# Side-chain changes in a minibinder against a Paenibacillaceae mRNA interferase

The starting design was a helical minibinder of 79 residues that laid two helices against the strands and loops of an mRNA interferase from Paenibacillaceae. All structures and binding changes described here were computed, not observed experimentally.

Target sequence: MAQIIDWLQTERTIQRGELYLCDLPAERGSVQSKYRPVIILQNNTGNRHSPTTLIAPLTRQNKPLPTHVHLREGIAGLLYDSHVLCEQIRTIDKSCLAKYIGKIDFDTEEFRNIEKSILISLGFK

Starting binder: DIEKLIQKIANLLKELLPLDEEKAKKLMDQFFALVYMYWEIEDDDDDDDDDDDEEAYKKAKKLFKKLFKKVKKALKAAQ

Folding the sequences together gives this model.
């Protein structure tokens, strides 16, 4: 059998704040995995040294919650208005990451909103 | 349906990659562009017009079928 092949095909280290199209593992009971954009949330020390990373998925659906962050189309390479579901943070194997989309700069309102929403999701407020 | 076609293309690209890396990477770029477009169509956070969604689905399916043929041809040529 051919080995499972890393879609990124590079030895570059993924970085916090980057957006990727991801082959997100199917939930229990689902018969098919689904590709969707995700944002990398894990710190960069972990990103360098672990086979796994932490992500939150994006959706086009606008459901206003304090843990959802709107990203306008065009930001960080996004082609469509999208929403980060910060309460759905999960661990994935890095091999699920398929295609780099872009990176949200740390000095933006969008990134600060994502950080705030993660803290809310984890109960720090 | 498109979901099965996506998996077939992904599997062929995985087979092609060790045989012809340059061609595989070009076809992977085309593949993921279509997959991202499909996510926009399939993720139904906008319920305004079902006829437009059906037309977009048919167009996407044609594009995935065309890509499937390209990847099969490239794989056969590389073997």
């Amino acid at each position: 059998m051919a080995q499972i092949i890393d879609w990124l095909q590079t030895e570059r280290t993924i970085q916090r704040g980057e957006l990727y199209l991801c082959d997100l593992p199917a939930e229990r009971g689902s018969v098919q995995s689904k590709y969707r954009p995700v944002i990398i949330l894990q710190n960069n020390t972990g990103n360098r040294h672990s086979p796994t990373t932490l992500i939150a998925p994006l959706t086009r659906q606008n459901k206003p919650l304090p843990t959802h962050v709107h990203l306008r189309e065009g930001i960080a390479g996004l082609l469509y208005d999208s929403h980060v579901l910060c309460e759905q943070i999960r661990t994935i194997d890095k091999s699920c990451l398929a295609k780099y989309i872009g990176k949200i700069d740390f000095d933006t309102e969008e990134f600060r909103n994502i950080e705030k929403s993660i803290l809310i999701s984890l109960g720090f407020k | 349906d498109i979901e099965k076609l996506i998996q077939k293309i992904a599997n062929l690209l995985k087979e092609l990659l060790p045989l012809d890396e340059e061609k595989a990477k070009k076809l992977m770029d085309q593949f993921f562009a279509l997959v991202y477009m499909y996510w926009e169509i399939e993720d139904d956070d906008d319920d305004d017009d079902d006829d437009d969604d059906e037309e977009a689905y048919k167009k996407a399916k044609k594009l995935f079928k065309k890509l499937f043929k390209k990847v099969k041809k490239a794989l056969k040529a590389a073997q």

Binder helix 2 supplied most of the interface. Its Phe32, Val35, Tyr36 and Trp39 covered a surface that included target Leu21, Tyr35, Pro37 and Tyr80, while its Asp29, Glu40 and Glu42 formed salt bridges with target Lys99, Arg60 and Lys34, respectively. Helix 1 rested against target Trp7, Gln32 and Tyr35.

## Trial 1: K14Y/E40D

Binder Lys14 had grazed target Ile5 and Trp7, while Glu40 had engaged target Arg60 and Tyr80. The variant was predicted to bind more weakly than the starting design, which remained the incumbent. In a shifted pose, Tyr14 met target Ile4, and Asp40 took over binder Asp43's hydrogen bonds to target Thr59 and the Arg60 backbone. The shorter acid may have displaced a useful neighbour, although neither change was tested alone.

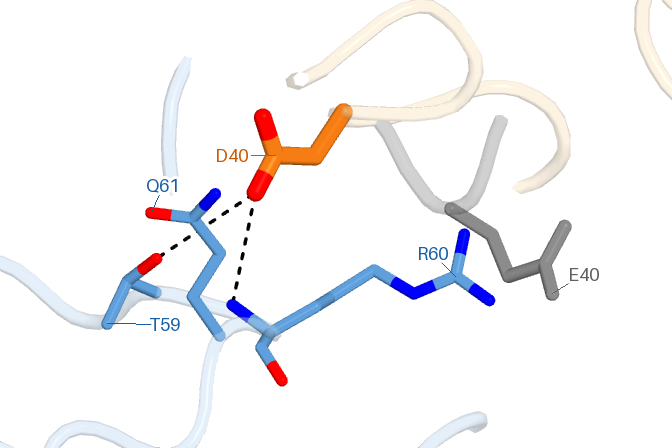
E40D near target Thr59, Arg60 and Gln61 (blue), with the old side chain gray, the new one orange and the old binder superposed on the new pose. These views use one predicted model apiece and draw its polar contacts as dashes; the discussion ignores those that don't recur across predictions.

## Trial 2: K4E/L13F/F32A

Binder Lys4 had brushed target Gln32, Leu13 had rested on target Trp7, and Phe32 had nestled among target Trp7, Leu21, Tyr35, Ala98 and Lys99. This combination was expected to be a much weaker binder than the incumbent. It could not be placed reliably on the target. Loss of the Phe32 ring was a plausible cause, since alanine cannot fill so broad a hydrophobic site.

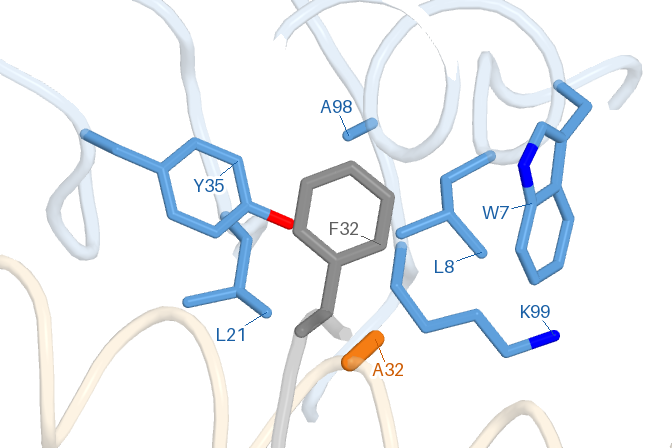
F32A with target Trp7, Leu21, Tyr35, Ala98 and Lys99.

## Trial 3: A10I/L17E

In binder helix 1, Ala10 had sat against target Trp7, and Leu17 had lacked a consistent partner. The changes were predicted to impair binding. Ile10 contacted target Tyr35 instead, and Glu17 only skimmed target Trp7. Binder Ile6 lost target Tyr35, and Phe32 lost target Trp7, suggesting that the bulkier isoleucine had disturbed the fit around these rings.

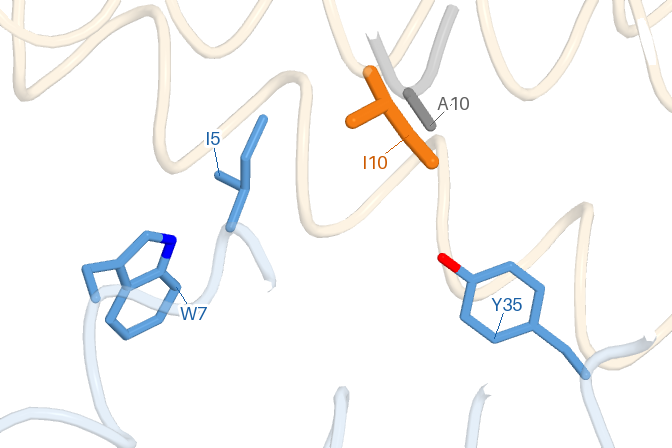
A10I beside target Ile5, Trp7 and Tyr35.

## Trial 4: L13Y/V35T

Binder Leu13 had contacted target Trp7, and Val35 had lain against target Leu21 and Tyr35. By the model, the variant was less likely to bind. Tyr13 kept its partner and binder Phe31 gained contacts with both target rings, but Thr35 no longer reached target Leu21. Replacing a valine methyl with a hydroxyl probably suited this nonpolar patch poorly, though Tyr13 may have contributed.

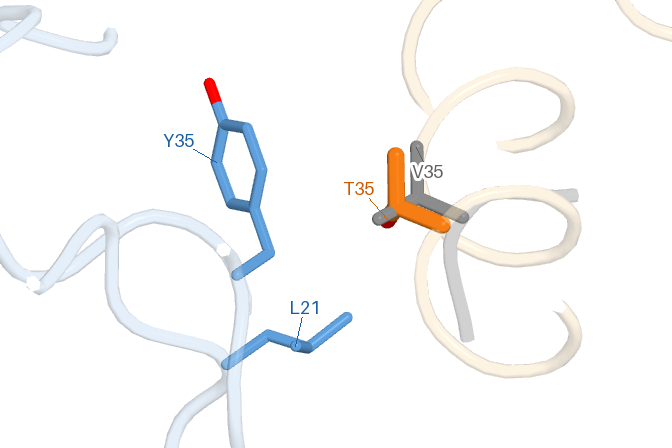
V35T next to target Leu21 and Tyr35.

## Trial 5: I6L/D45E

Binder Ile6 had leaned on target Tyr35, while Asp45, in the acidic loop after helix 2, had scarcely reached target Gln61. Predicted binding was much weaker. The pose moved, leaving Leu6 only a faint contact with target Met1, while Glu45 stayed marginal. Target Trp7 lost binder Phe32 and gained Leu17. Leucine's different branching may have unseated helix 1.

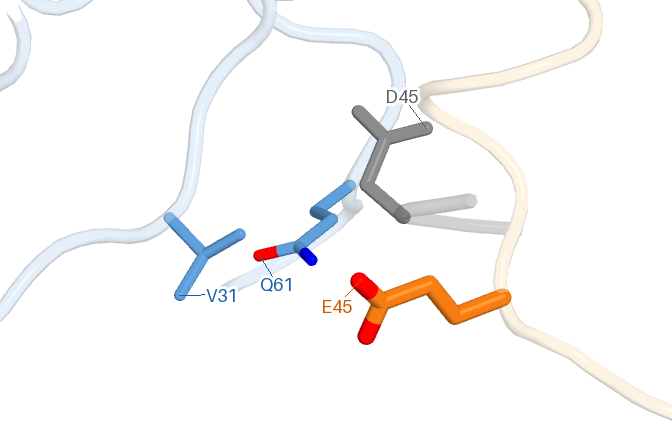
D45E with target Val31 and Gln61, the old binder superposed on the new pose.

## Trial 6: K14F/W39N

Binder Lys14 had lightly touched target Ile5 and Trp7, whereas Trp39 had spanned target Arg36, Pro37, Thr59, Arg60 and Tyr80. The pair was predicted to impair binding severely. No dependable bound arrangement emerged. A small, polar asparagine probably could not replace the broad indole surface, which suits proline and the aliphatic parts of arginines.

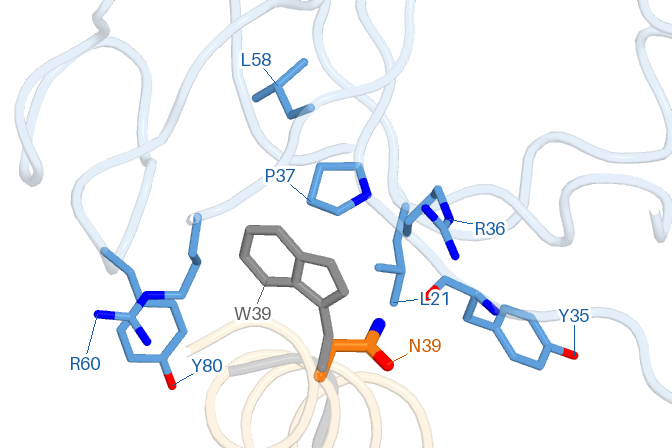
W39N among target Arg36, Pro37, Arg60 and Tyr80, the variant superposed on the earlier pose.

## Trial 7: L17M/V35Y

Binder Leu17 had made no lasting contact, and Val35 had fitted against target Leu21 and Tyr35. The variant was far less likely to bind, by the model. Its position on the target was uncertain. Tyrosine may have been too large for the space that valine occupied between the helix and the target's strands.

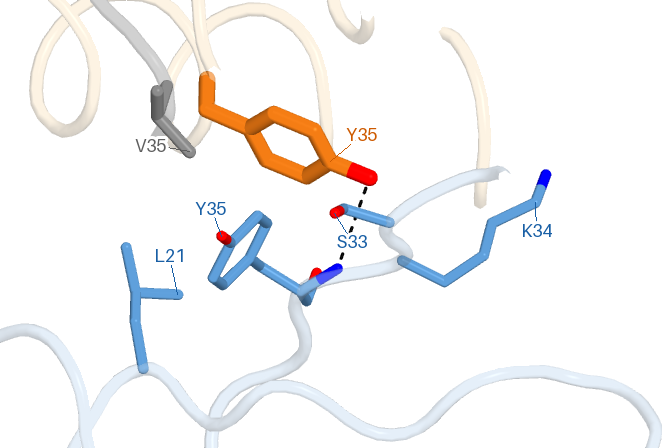
V35Y with target Leu21, Ser33, Lys34 and Tyr35.

## Trial 8: L17V/E40P

Binder Leu17 had no regular partner, while Glu40 had touched target Tyr80 and held target Arg60 through a salt bridge and a backbone hydrogen bond. Predicted binding was about the same, and the incumbent was kept. Val17 remained unengaged, and Pro40 hardly reached Arg60. The binder shifted, losing some aromatic contacts but gaining backbone hydrogen bonds from its Met37 to target Tyr80 and its Trp39 to target Arg60. These gains may have offset the losses, implying that the salt bridge was replaceable.

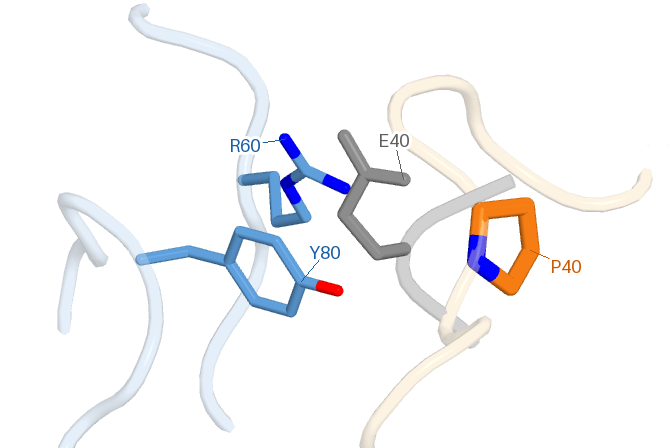
E40P beside target Arg60 and Tyr80.

## Trial 9: Q7P/D45E

Binder Gln7 and Asp45 had made only glancing contacts with target Ser33 and Gln61, respectively. The variant was expected to bind about as well as the incumbent and was not carried forward. Pro7 had no stable partner, while Glu45 lay against target Gln61 and formed a salt bridge with target Lys63. That pairing may have been worth little in a flexible loop, or been cancelled by proline's cost to helix 1.

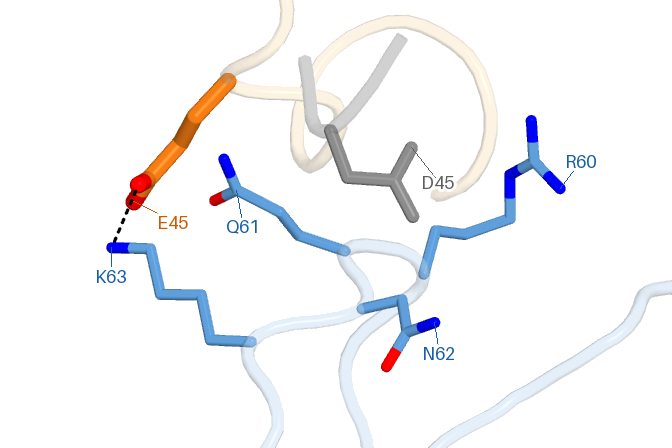
D45E with target Arg60, Gln61, Asn62 and Lys63.

## Trial 10: K14I/F32T/D43Y

Binder Lys14 had been peripheral, Phe32 had filled the site between target Trp7 and Leu21, and Asp43 had hydrogen-bonded to target Thr59 and the Arg60 backbone. The design was predicted to bind far more weakly. Modelling gave no trustworthy complex. As in trial 2, a small residue at position 32 probably left a gap, and removing the Asp43 carboxylate may have added to the cost.

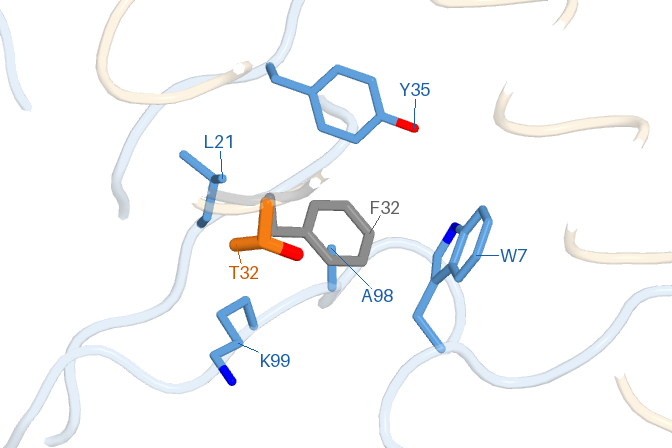
F32T among target Trp7, Leu21, Tyr35, Ala98 and Lys99, the variant superposed on the earlier pose.

## Trial 11: L17K/W39I

Binder Leu17 had lacked a persistent contact, while Trp39 had covered the surface around target Pro37 and Arg60. The result was expected to be a much weaker binder. Its contacts could not be assigned reliably. Isoleucine preserved hydrophobicity, so the outcome suggested that position 39 also needed tryptophan's size or flat shape, although Lys17 could have played a part.

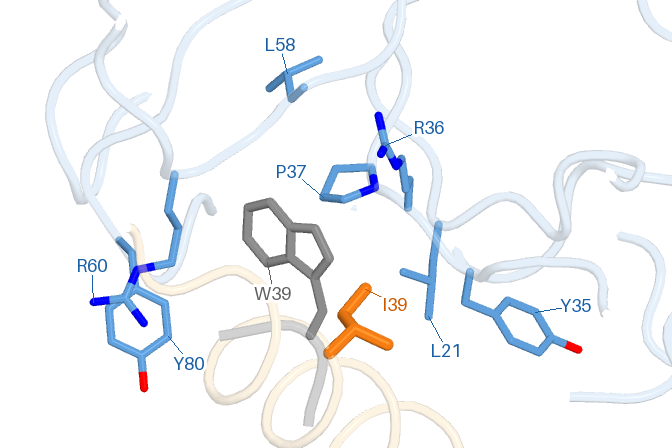
W39I with target Arg36, Pro37, Leu58, Arg60 and Tyr80.

## Trial 12: E40A/D48E/Y57L

Binder Glu40 had paired with target Arg60 and touched target Tyr80; Asp48 in the loop and Tyr57 in helix 3 had no sustained target contacts. The variant was predicted to bind more tightly and became the incumbent, with all three changes carried forward.

Ala40 kept the backbone hydrogen bond to Arg60 and the contact with Tyr80, while Glu48 and Leu57 remained unengaged. Binder Asp44 now lay against Arg60, and Trp39 lost Tyr80. Compact, helix-favouring alanine may have steadied the end of helix 2, but its contribution was not isolated.

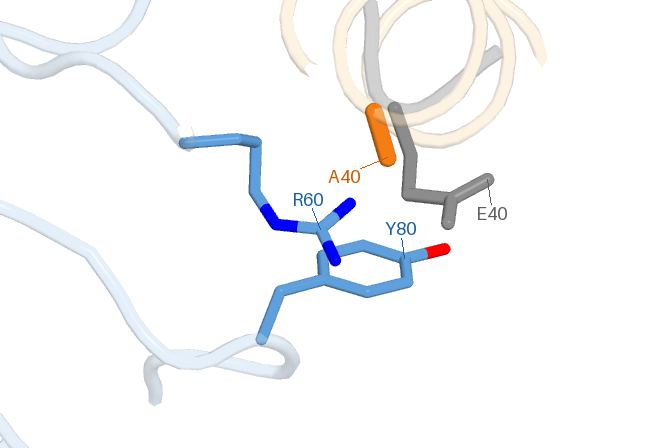
E40A beside target Arg60 and Tyr80.

## Trial 13: E21D/D44G

In the new incumbent, binder Glu21 in helix 2 had no regular partner, whereas loop residue Asp44 had formed a salt bridge with target Arg60. The changes were predicted to improve binding, and both passed into the incumbent. Asp21 stayed unengaged, and Gly44 merely brushed target Arg60 and Gln61. Binder Trp39 lost contact with target Leu58, and Asp43 lay less closely against target Arg60. The contacts did not explain the gain, though glycine may have relieved strain or charge repulsion in the acidic loop.

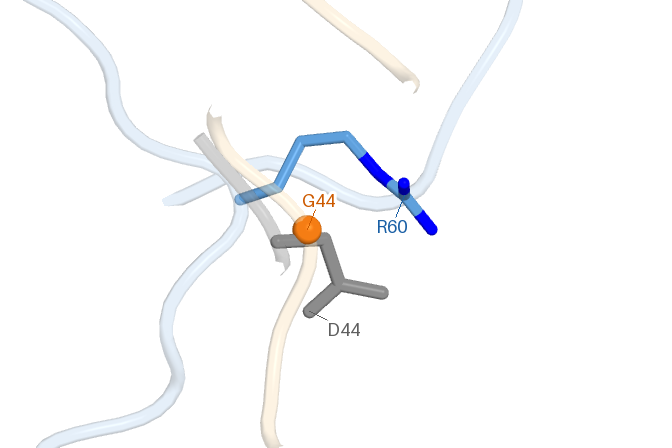
D44G near target Arg60.

## Trial 14: K14V/A40I/D45E

In this incumbent, binder Lys14 had rested on target Trp7, Ala40 had met target Arg60 and Tyr80, and Asp45 had skirted the target loop around Gln61. By the model, the variant was much less likely to bind. Ile40 kept the backbone hydrogen bond and contacted target Arg60, Leu79 and Tyr80, while Glu45 stayed marginal. However, Val14 only grazed the target's N-terminus, binder Ala10 and Leu13 lost target Trp7, and Leu17 lost target Gln9. The loosening of helix 1 probably outweighed the added contacts.

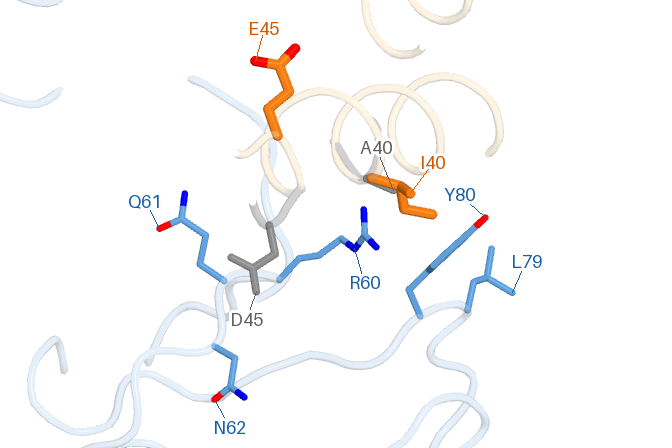
A40I/D45E with target Arg60, Gln61, Asn62, Leu79 and Tyr80.

## Trial 15: Y36R/W39F/D45E

Binder Tyr36 had contacted target Leu21, Pro37, Leu79 and Tyr80 and hydrogen-bonded to the Leu79 backbone. Trp39 had covered the adjoining surface, and Asp45 had been peripheral. These changes were predicted to impair binding greatly. No well-defined complex was obtained. Arginine probably brought charge into a largely nonpolar site, while phenylalanine offered less surface than tryptophan, but their effects could not be separated.

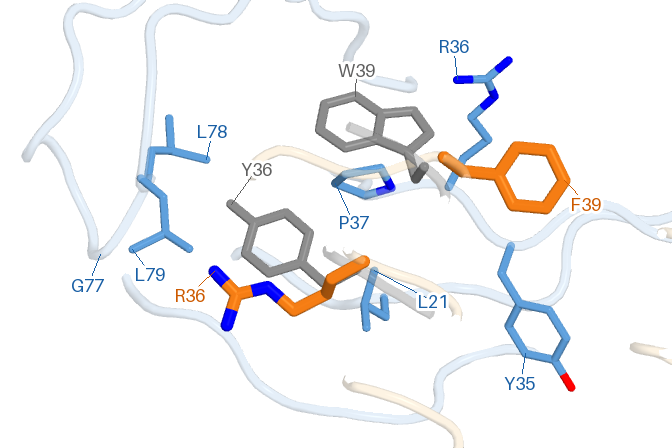
Y36R/W39F among target Leu21, Tyr35, Arg36, Pro37 and Leu79.

## Trial 16: D29N/V35E/W39R

Binder Asp29 had paired with target Lys99, Val35 had touched target Tyr35, and Trp39 had lain across target Arg36, Pro37, Thr59 and Arg60. The variant was predicted to bind much more weakly than the incumbent. Its placement was unresolved. Likely burdens included removal of the Asp29 charge, an acid in the hydrophobic patch and a positive side chain facing target arginines.

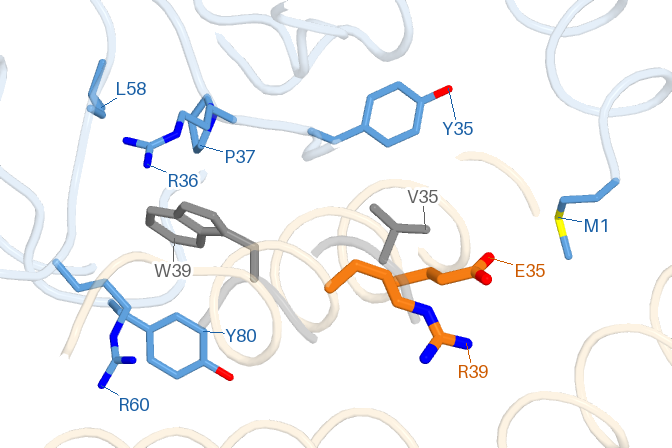
V35E/W39R with target Tyr35, Arg36, Pro37, Arg60 and Tyr80.

## The final design and what the target wants

The best design came from trial 13 and carried E21D/E40A/D44G/D48E/Y57L. It was predicted to bind far more tightly than the starting design, and its interface was modelled with confidence.

Final binder: DIEKLIQKIANLLKELLPLDDEKAKKLMDQFFALVYMYWAIEDGDDDEDDDDDEEALKKAKKLFKKLFKKVKKALKAAQ

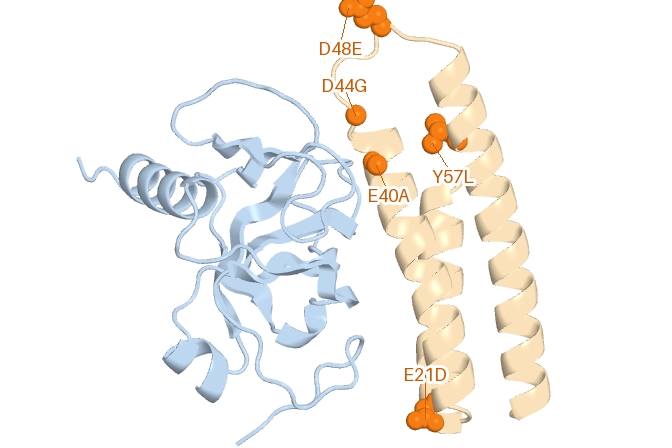
The whole final complex, with the target pale blue, the binder pale orange and side chains that differ from the start as orange spheres.

The predictions favoured an aromatic face on binder helix 2: Phe32 between target Trp7 and Leu21, Tyr36 bonded to the target Leu79 backbone, and Trp39 across target Pro37 and the nearby arginines. Beside them, binder position 35 suited a small nonpolar residue such as valine. Helix 1 fared best with Ile6 against target Tyr35 and with Ala10, Leu13 and Lys14 around target Trp7.

At the edges, the favoured design kept Asp29 opposite target Lys99 and Asp43 bonded to target Thr59 and the Arg60 backbone. It had small residues at positions 40 and 44, where salt bridges to Arg60 appeared dispensable.

Because changes were always made together, these preferences remain inferences. The predictions argued most strongly against shrinking binder Phe32 or replacing Trp39, and also against polarity or bulk at binder position 35 and changes that draw helix 1 away from target Trp7 and Tyr35.